# Side-chain edits in a minibinder directed at a bacterial cold-shock domain

The binder covered an exposed β-sheet face of a bacterial CSD domain-containing protein, where a patch of aromatic side chains is bordered by polar residues and a lysine-bearing loop. All structures and outcomes described here were computed, so the effects on binding, however plausible, remain predictions and were not measured.

Target sequence: MSAREQGTVKWFNNSKGYGFIKRDSGDDIFVHYTSIKGSGFRSLEQGQRVEFSVAQGKKGLQAQDVVVLD

Starting binder sequence: ESESERAARVNNRAWQLVASAISLFQSGRASARRLIRRIDRAIRAAQEGRRVNADDPEMVDILADMIEFLREMKRIAEARLQ

Predicted starting complex, target first:
Amino acid sequence: MSAREQGTVKWFNNSKGYGFIKRDSGDDIFVHYTSIKGSGFRSLEQGQRVEFSVAQGKKGLQAQDVVVLD
Amino acid sequence: ESESERAARVNNRAWQLVASAISLFQSGRASARRLIRRIDRAIRAAQEGRRVNADDPEMVDILADMIEFLREMKRIAEARLQ
């Protein structure tokens, strides 16, 4: 079970399906569209509040199970 | 440091520097010189990221897109020095 963090979407490229979230706790974190929870169109918009888990791997820190809070 | 750990370090640096450059550009408050330096550092980090992710075509494509986006921001910043 991974701890959940909150943050704000800094920027998201809808065409390529990636972006960055500013973590409330510190540094920015990479997000890929496949990590956004939900059905239908998986995208984020600058300024959205989100909840997510942090995963570590050879691709570095990435946001997982991203849910829009607003 | 293992190969996997090195890749993670390179990728984390790339994410931080690219995100920082985009934020600085979007703020509209940085000097052109400061912005260009931040962008150049981000490009170099993203290029290293492409090398360590060579076995993942989707990640290579994302990093290439990041580099092209950064290059366009750099061209805009350079025009402000003229």

The 82-residue binder engaged mainly through helices 1 and 3. Helix 1 ran from the target's Lys58–Gly60 loop across Phe30 and Phe20 to Lys10, while helix 3 lay over target His32, Tyr18 and Trp11. Each trial was made on and compared with the baseline, the best design up to that point, initially the starting sequence.

## Trial 1: W15I

W15I was computed to be strongly negative for binding relative to the baseline. In helix 1, binder Trp15 had rested on target Phe20 and Phe30 and hydrogen-bonded to the backbone of Lys59. Isoleucine kept the aromatic contacts but lost the hydrogen bond. Elsewhere, the backbone of binder Ala19 bonded to target Lys10, and binder Glu58 paired with target Lys59. These mixed changes did not readily explain so large a decline, and the edit was dropped.

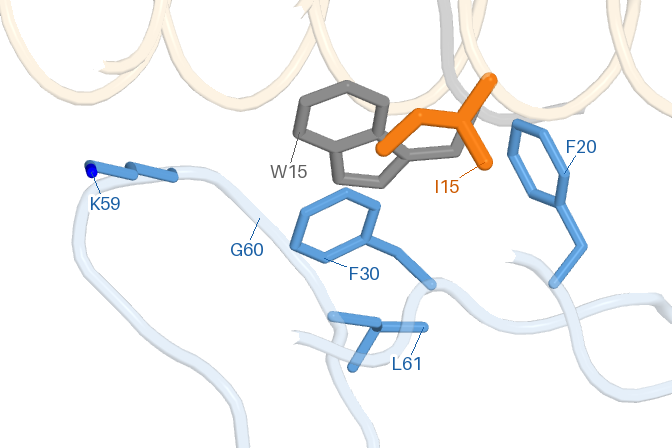
W15I is shown with the old side chain in gray, the new one in orange, and target Phe20, Phe30, Lys59, Gly60 and Leu61 in blue. Here and below, any dashes link polar atoms that lie close in one sampled model; some don't hold up in repeat predictions, and the text doesn't count them.

## Trial 2: S4A + E48R

With S4A + E48R, the binder was predicted to grip the target more loosely than the baseline did. Binder position 4 in helix 1 only grazed target Lys58 as either serine or alanine, and position 48 in helix 2 had no persistent target contact with either charge. The contacts left the decline unexplained, and neither edit was kept.

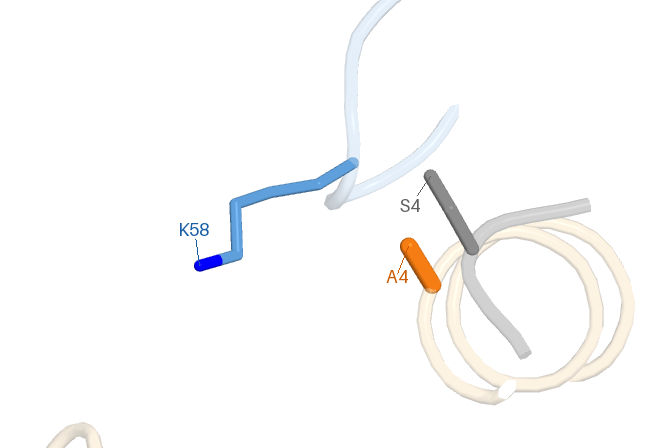
S4A is shown beside target Lys58.

## Trial 3: Q16T + I62Y

Once Q16T + I62Y was in the sequence, predicted affinity was much lower. Binder Gln16 in helix 1 had contacted target Asp27 and hydrogen-bonded to the Asp28 backbone, whereas the shorter threonine scarcely reached Asp28. In helix 3, binder Tyr62 retained the isoleucine's contacts with target Tyr18 and Phe30 and added packing and a hydrogen bond to His32, which lost its bond to binder Glu58. New contacts from binder Asn11 and Asn12 did not compensate. Either edit could have been responsible, and both were discarded.

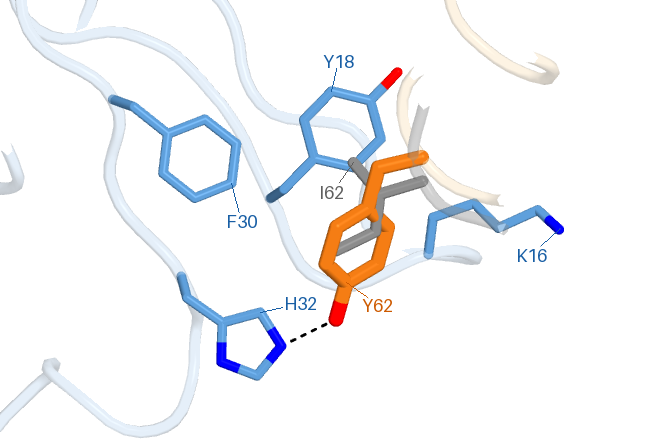
I62Y is shown with target Lys16, Tyr18, Phe30 and His32.

## Trial 4: N11D

Swapping in N11D gave a far weaker predicted binder. Binder Asn11 in helix 1 had hydrogen-bonded to the backbone of target Lys58 and lain against Lys59; with aspartate, the complex could not be modelled reliably. An aspartate side chain cannot ordinarily donate a hydrogen bond, so it may have suited this backbone poorly despite the nearby lysines. Asn11 was retained.

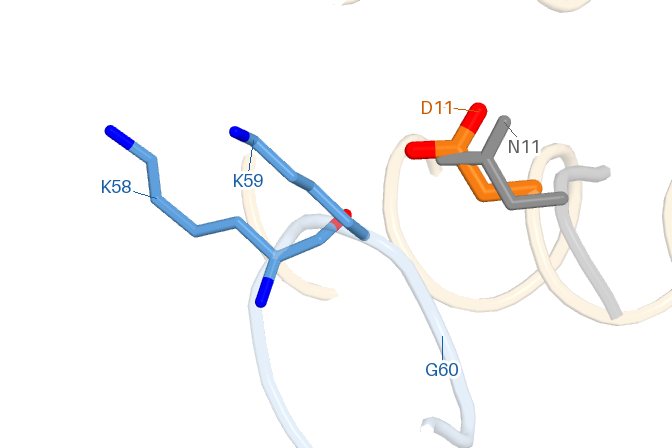
N11D is shown next to target Lys58, Lys59 and Gly60.

## Trial 5: M66Y

Computed against the baseline, M66Y was highly unfavorable for binding. Binder Met66 in helix 3 had nestled among target Tyr18, Phe20 and Phe30, but the tyrosine variant yielded no trustworthy binding arrangement. A rigid, hydroxyl-bearing ring was plausibly too large for a space that flexible methionine could fit. The edit was rejected.

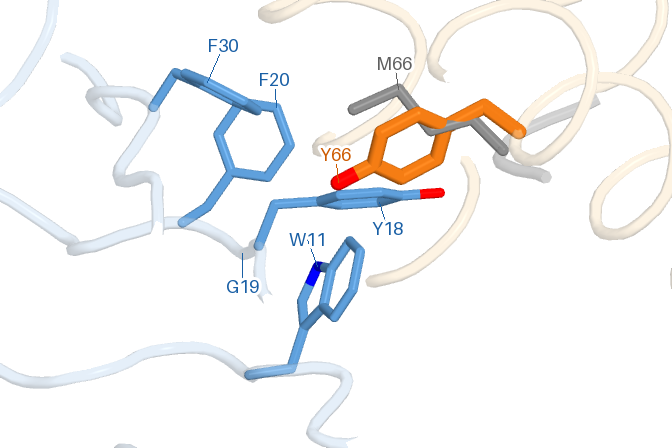
M66Y is shown with target Trp11, Tyr18, Gly19, Phe20 and Phe30.

## Trial 6: E58D

After E58D, the binder was expected to hold the target about as tightly as the baseline did. Binder Glu58 in helix 3 had hydrogen-bonded to target His32, while the shorter aspartate made no lasting contact. Binder Ala7 gained packing against target Lys58. The His32 bond therefore appeared dispensable, and the baseline was unchanged.

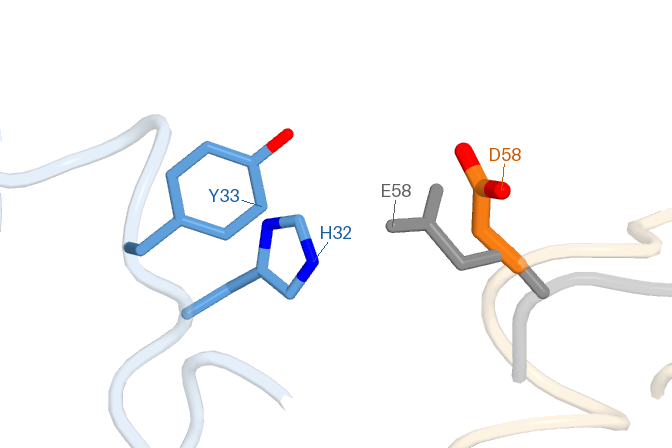
E58D is shown near target His32 and Tyr33.

## Trial 7: D65Y

With D65Y in the sequence, modelled affinity fell sharply. Binder Asp65 in helix 3 had hydrogen-bonded to target Asn13 and Tyr18 and sat against Lys16 and Tyr18. The variant could not be placed on the target with confidence. A compact carboxylate probably suited this cluster of hydrogen-bond donors and positive charge better than a bulky neutral ring, and Asp65 was kept.

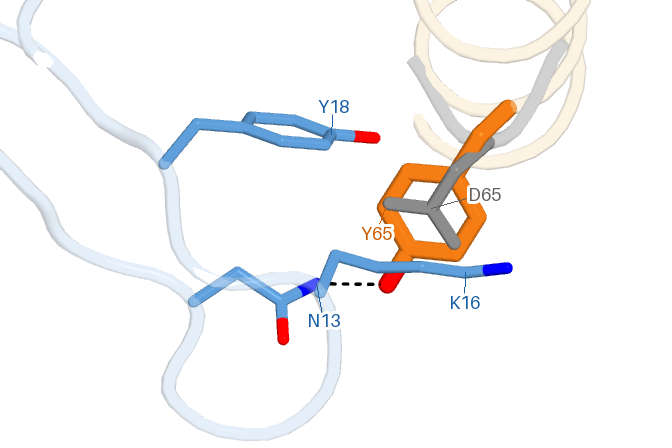
D65Y is shown with target Asn13, Lys16 and Tyr18.

## Trial 8: D56Y

Introducing D56Y produced a weaker predicted binder. Binder Asp56, in the loop before helix 3, had formed a salt bridge with target Lys59, whereas tyrosine merely leaned against that lysine. The cost may have come from removing a polar partner for the lysine or from adding bulk to the loop. The edit was not carried forward.

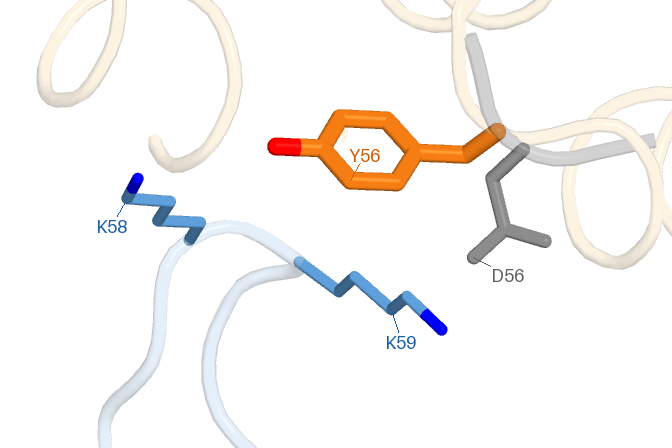
D56Y is shown beside target Lys58 and Lys59.

## Trial 9: M66I

The computed effect of M66I on binding was essentially flat. Binder Ile66 still touched target Tyr18 but no longer reached Phe20 or Phe30, and the bond from binder Glu58 to target His32 disappeared. Taken with M66Y, this suggested that the position tolerated a shorter aliphatic side chain more readily than a large polar ring. Met66 remained in the baseline.

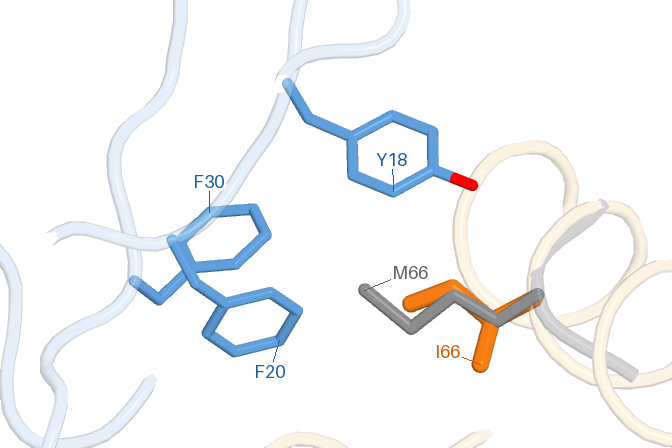
M66I is shown with target Tyr18, Phe20 and Phe30.

## Trial 10: N11Q + V18W

Once N11Q + V18W was made, the predicted grip on the target was far looser. In helix 1, binder Asn11 had engaged target Lys58 and Lys59, and binder Val18 had rested on target Phe20. No dependable model of the new complex emerged. The longer amide may have missed the backbone hydrogen bond, or tryptophan may have crowded Phe20, but the effects were not separated. Both edits were dropped.

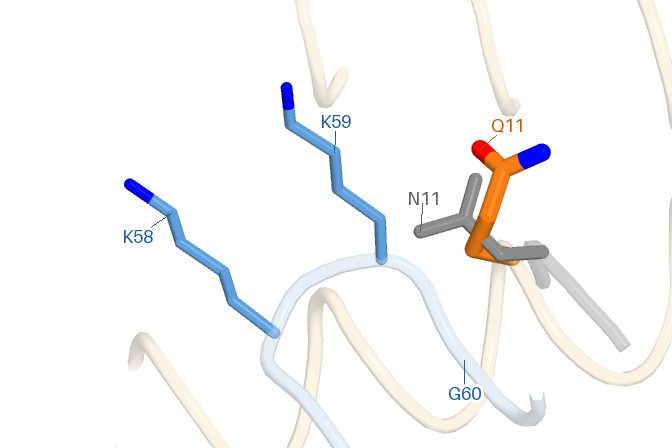
N11Q is shown with target Lys58, Lys59 and Gly60.

## Trial 11: Q16K + I62F

Predicted affinity was much lower with Q16K + I62F in place. Binder Lys16 only brushed target Asp27 and lacked the glutamine's bond to the Asp28 backbone. Binder Phe62 kept contact with target Phe30 but lost Tyr18. Binder Asp56, Glu58 and Asp61 also lost their polar links to the target, although Glu68 gained a salt bridge to target Lys16. A ring at binder position 62 may have shifted helix 3, but that edit was not tested alone. The baseline stood.

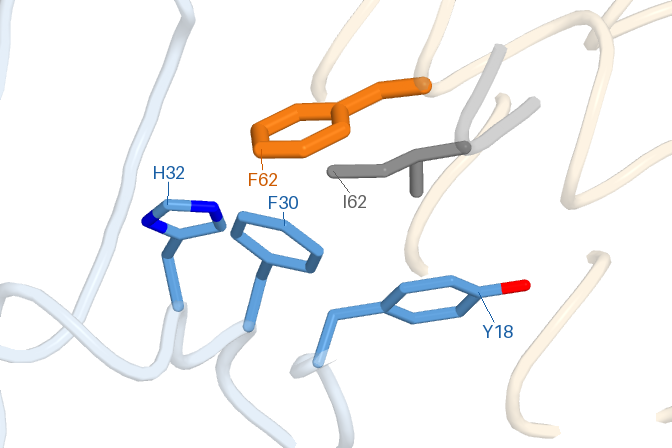
I62F is shown with target Tyr18, Phe30 and His32.

## Trial 12: M59Y

Swapping in M59Y gave a stronger predicted binder. Binder Met59 in helix 3 had contacted only target Lys59. Tyrosine preserved that contact, extended to target Phe30 and His32, and hydrogen-bonded to Gln62. Its ring probably filled out the edge of the aromatic patch while its hydroxyl found a polar partner. Although binder Phe69 lost contact with target Trp11, this design became the baseline.

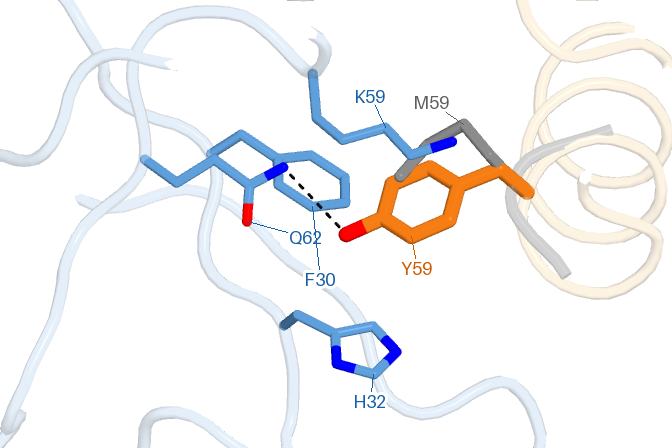
M59Y is shown with target Phe30, His32, Lys59 and Gln62.

## Trial 13: W15V + F69V

W15V + F69V was computed to be positive for binding relative to the M59Y baseline. Binder Val15 gave up the hydrogen bond to the target Lys59 backbone but kept Phe20 and Phe30 and added Ile29. In helix 3, binder Val69 restored contact with target Trp11, and the backbone of binder Met66 bonded to target Tyr18. Binder Glu58 and Tyr59 lost touch with target His32, and binder Asn53 lost a bond to target Lys59.

Smaller side chains may have let the helices settle more favorably on the sheet, though neither edit could be credited alone. The contrast with W15I could reflect valine's smaller size or the different residues at binder positions 59 and 69. Both edits joined M59Y in the baseline.

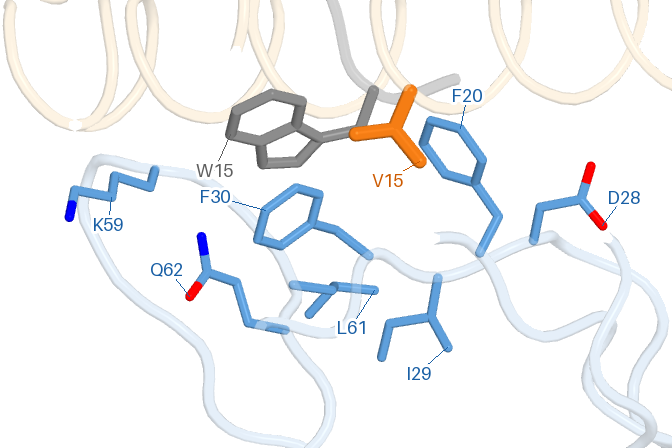
W15V is shown with target Phe20, Asp28, Ile29, Phe30, Lys59, Leu61 and Gln62.

## Trial 14: A19V

With A19V, the binder was predicted to hold the target more loosely than the baseline did. Binder Ala19 in helix 1 had sat against target Phe20 and Asp28. Valine kept these contacts and reached target Lys10, but binder Val15 lost target Ile29. The added bulk may have propped the helix away from the sheet, and alanine was retained.

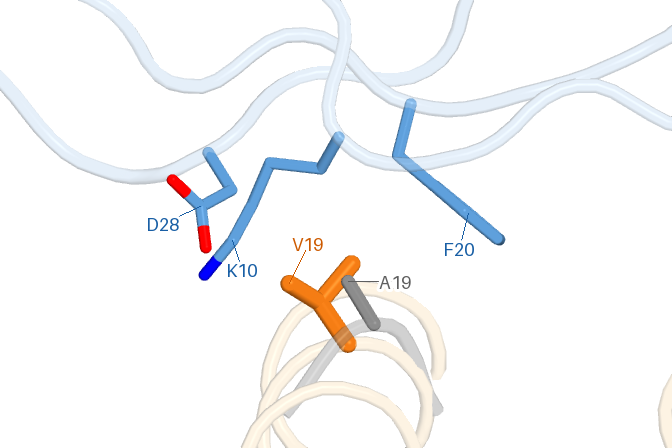
A19V is shown with target Lys10, Phe20 and Asp28.

## Trial 15: Q26F

Once Q26F was in the sequence, expected affinity was about the same. Binder Gln26 in helix 1 had only skimmed target Lys10, Trp11 and Gln46, and phenylalanine made just a glancing contact with Trp11. The position seemed too peripheral for the ring to pack usefully, and the edit was not adopted.

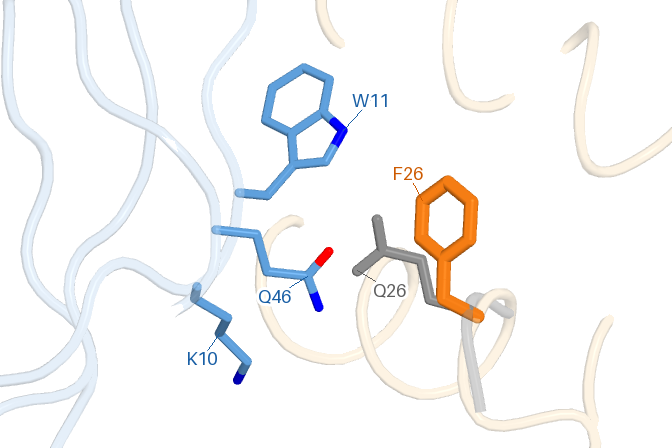
Q26F is shown near target Lys10, Trp11 and Gln46.

## Trial 16: V69K

Introducing V69K left a weaker predicted binder. Like valine, binder Lys69 lay against target Trp11, and binder Asp61 gained a salt bridge to target Lys16, so the contacts alone did not account for the decline. Partial burial of the new charge was one possible cost. Val69 stayed.

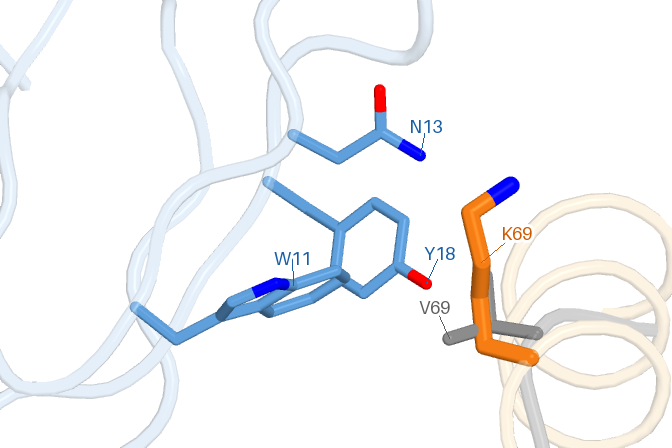
V69K is shown with target Trp11, Asn13 and Tyr18.

## Trial 17: Q16V + S20Y

Computed against the baseline, Q16V + S20Y was roughly neutral for binding. Binder Val16 contacted target Asp27 in place of the glutamine's packing and backbone bond at Asp28. A helical turn away, binder Ser20 had made marginal contact with target Lys10 and Asp28, and tyrosine only grazed Lys10. Binder Gln26 gained a hydrogen bond to target Gln46, possibly offsetting the lost bond. Neither edit was kept.

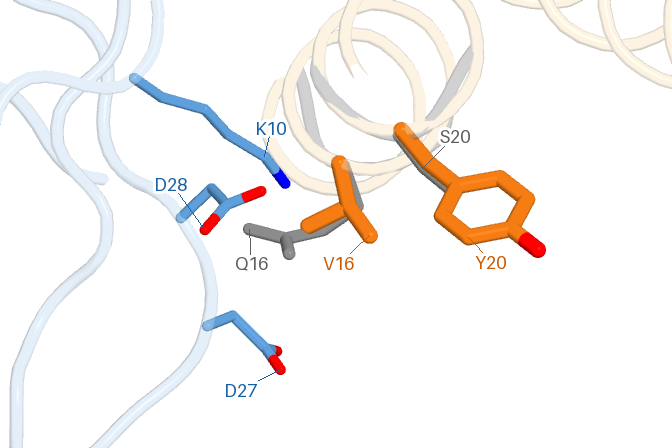
Q16V + S20Y is shown with target Lys10, Asp27 and Asp28.

## Trial 18: Q16K

After Q16K alone, the modelled grip was about as tight as the baseline's. Binder Lys16 gave up the glutamine's interactions with target Asp28 and found no stable partner, while binder Gln26 again bonded to target Gln46. This tolerance pointed toward the rings at binder position 62 as the likelier problem in trials 3 and 11, although those trials used an earlier baseline. Gln16 was retained.

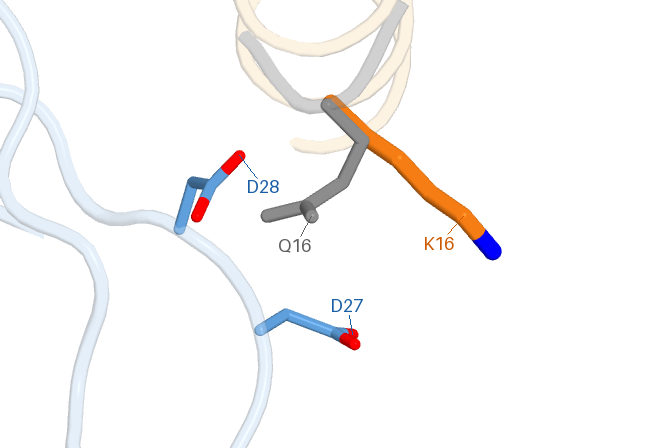
Q16K is shown beside target Asp27 and Asp28.

## Trial 19: D56S

With D56S in the sequence, predicted affinity was essentially unchanged. Binder Ser56 replaced the salt bridge to target Lys59 with a hydrogen bond. Together with D56Y, this suggested that a small polar side chain sufficed and that negative charge was not required. The baseline kept Asp56.

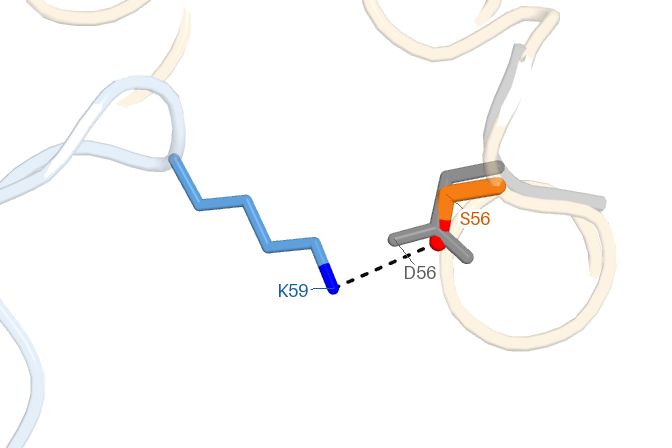
D56S is shown next to target Lys59.

## Final design: W15V + M59Y + F69V

The best design overall came from trial 13 and was predicted to bind far better than the starting design, with a confidently modelled interface.

Final binder sequence: ESESERAARVNNRAVQLVASAISLFQSGRASARRLIRRIDRAIRAAQEGRRVNADDPEYVDILADMIEVLREMKRIAEARLQ

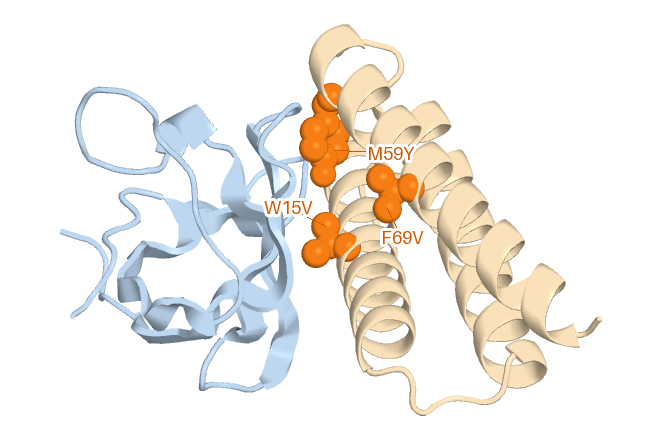
The whole final complex is shown with the target in pale blue, the binder in pale orange, and the side chains introduced by W15V + M59Y + F69V as orange spheres.

## What the target wants from a binder

The predictions favored compact or flexible hydrophobic side chains over the target's Trp11, Tyr18, Phe20 and Phe30, supplied by binder Val15, Val18, Ala19, Ile22, Ile62, Met66 and Val69. The valines at 15 and 69 were supported as a pair, and isoleucine was tolerated at 66. An added ring helped at binder position 59, where tyrosine could lie against target Phe30 and Lys59.

Around this patch, the models favored polar groups matched to their partners: binder Asn11 for the target Lys58 backbone, binder Asp65 for target Asn13 and Tyr18, and aspartate or serine at binder position 56 for target Lys59. Binder Ala8, Asn12 and Ser23 also formed hydrogen bonds but were not varied, while positions 16, 20, 26 and 58 accepted some changes without benefit.

The predictions argued against tyrosine at binder positions 56, 65 and 66, aspartate at 11, valine at 19, lysine at 69 and, at least in the starting background, isoleucine at 15. Rings at 18 and 62 and glutamine at 11 were also suspect, though seen only in paired edits. Overall, predicted binding appeared to depend more on a close fit to the aromatic face than on larger side chains or additional contacts.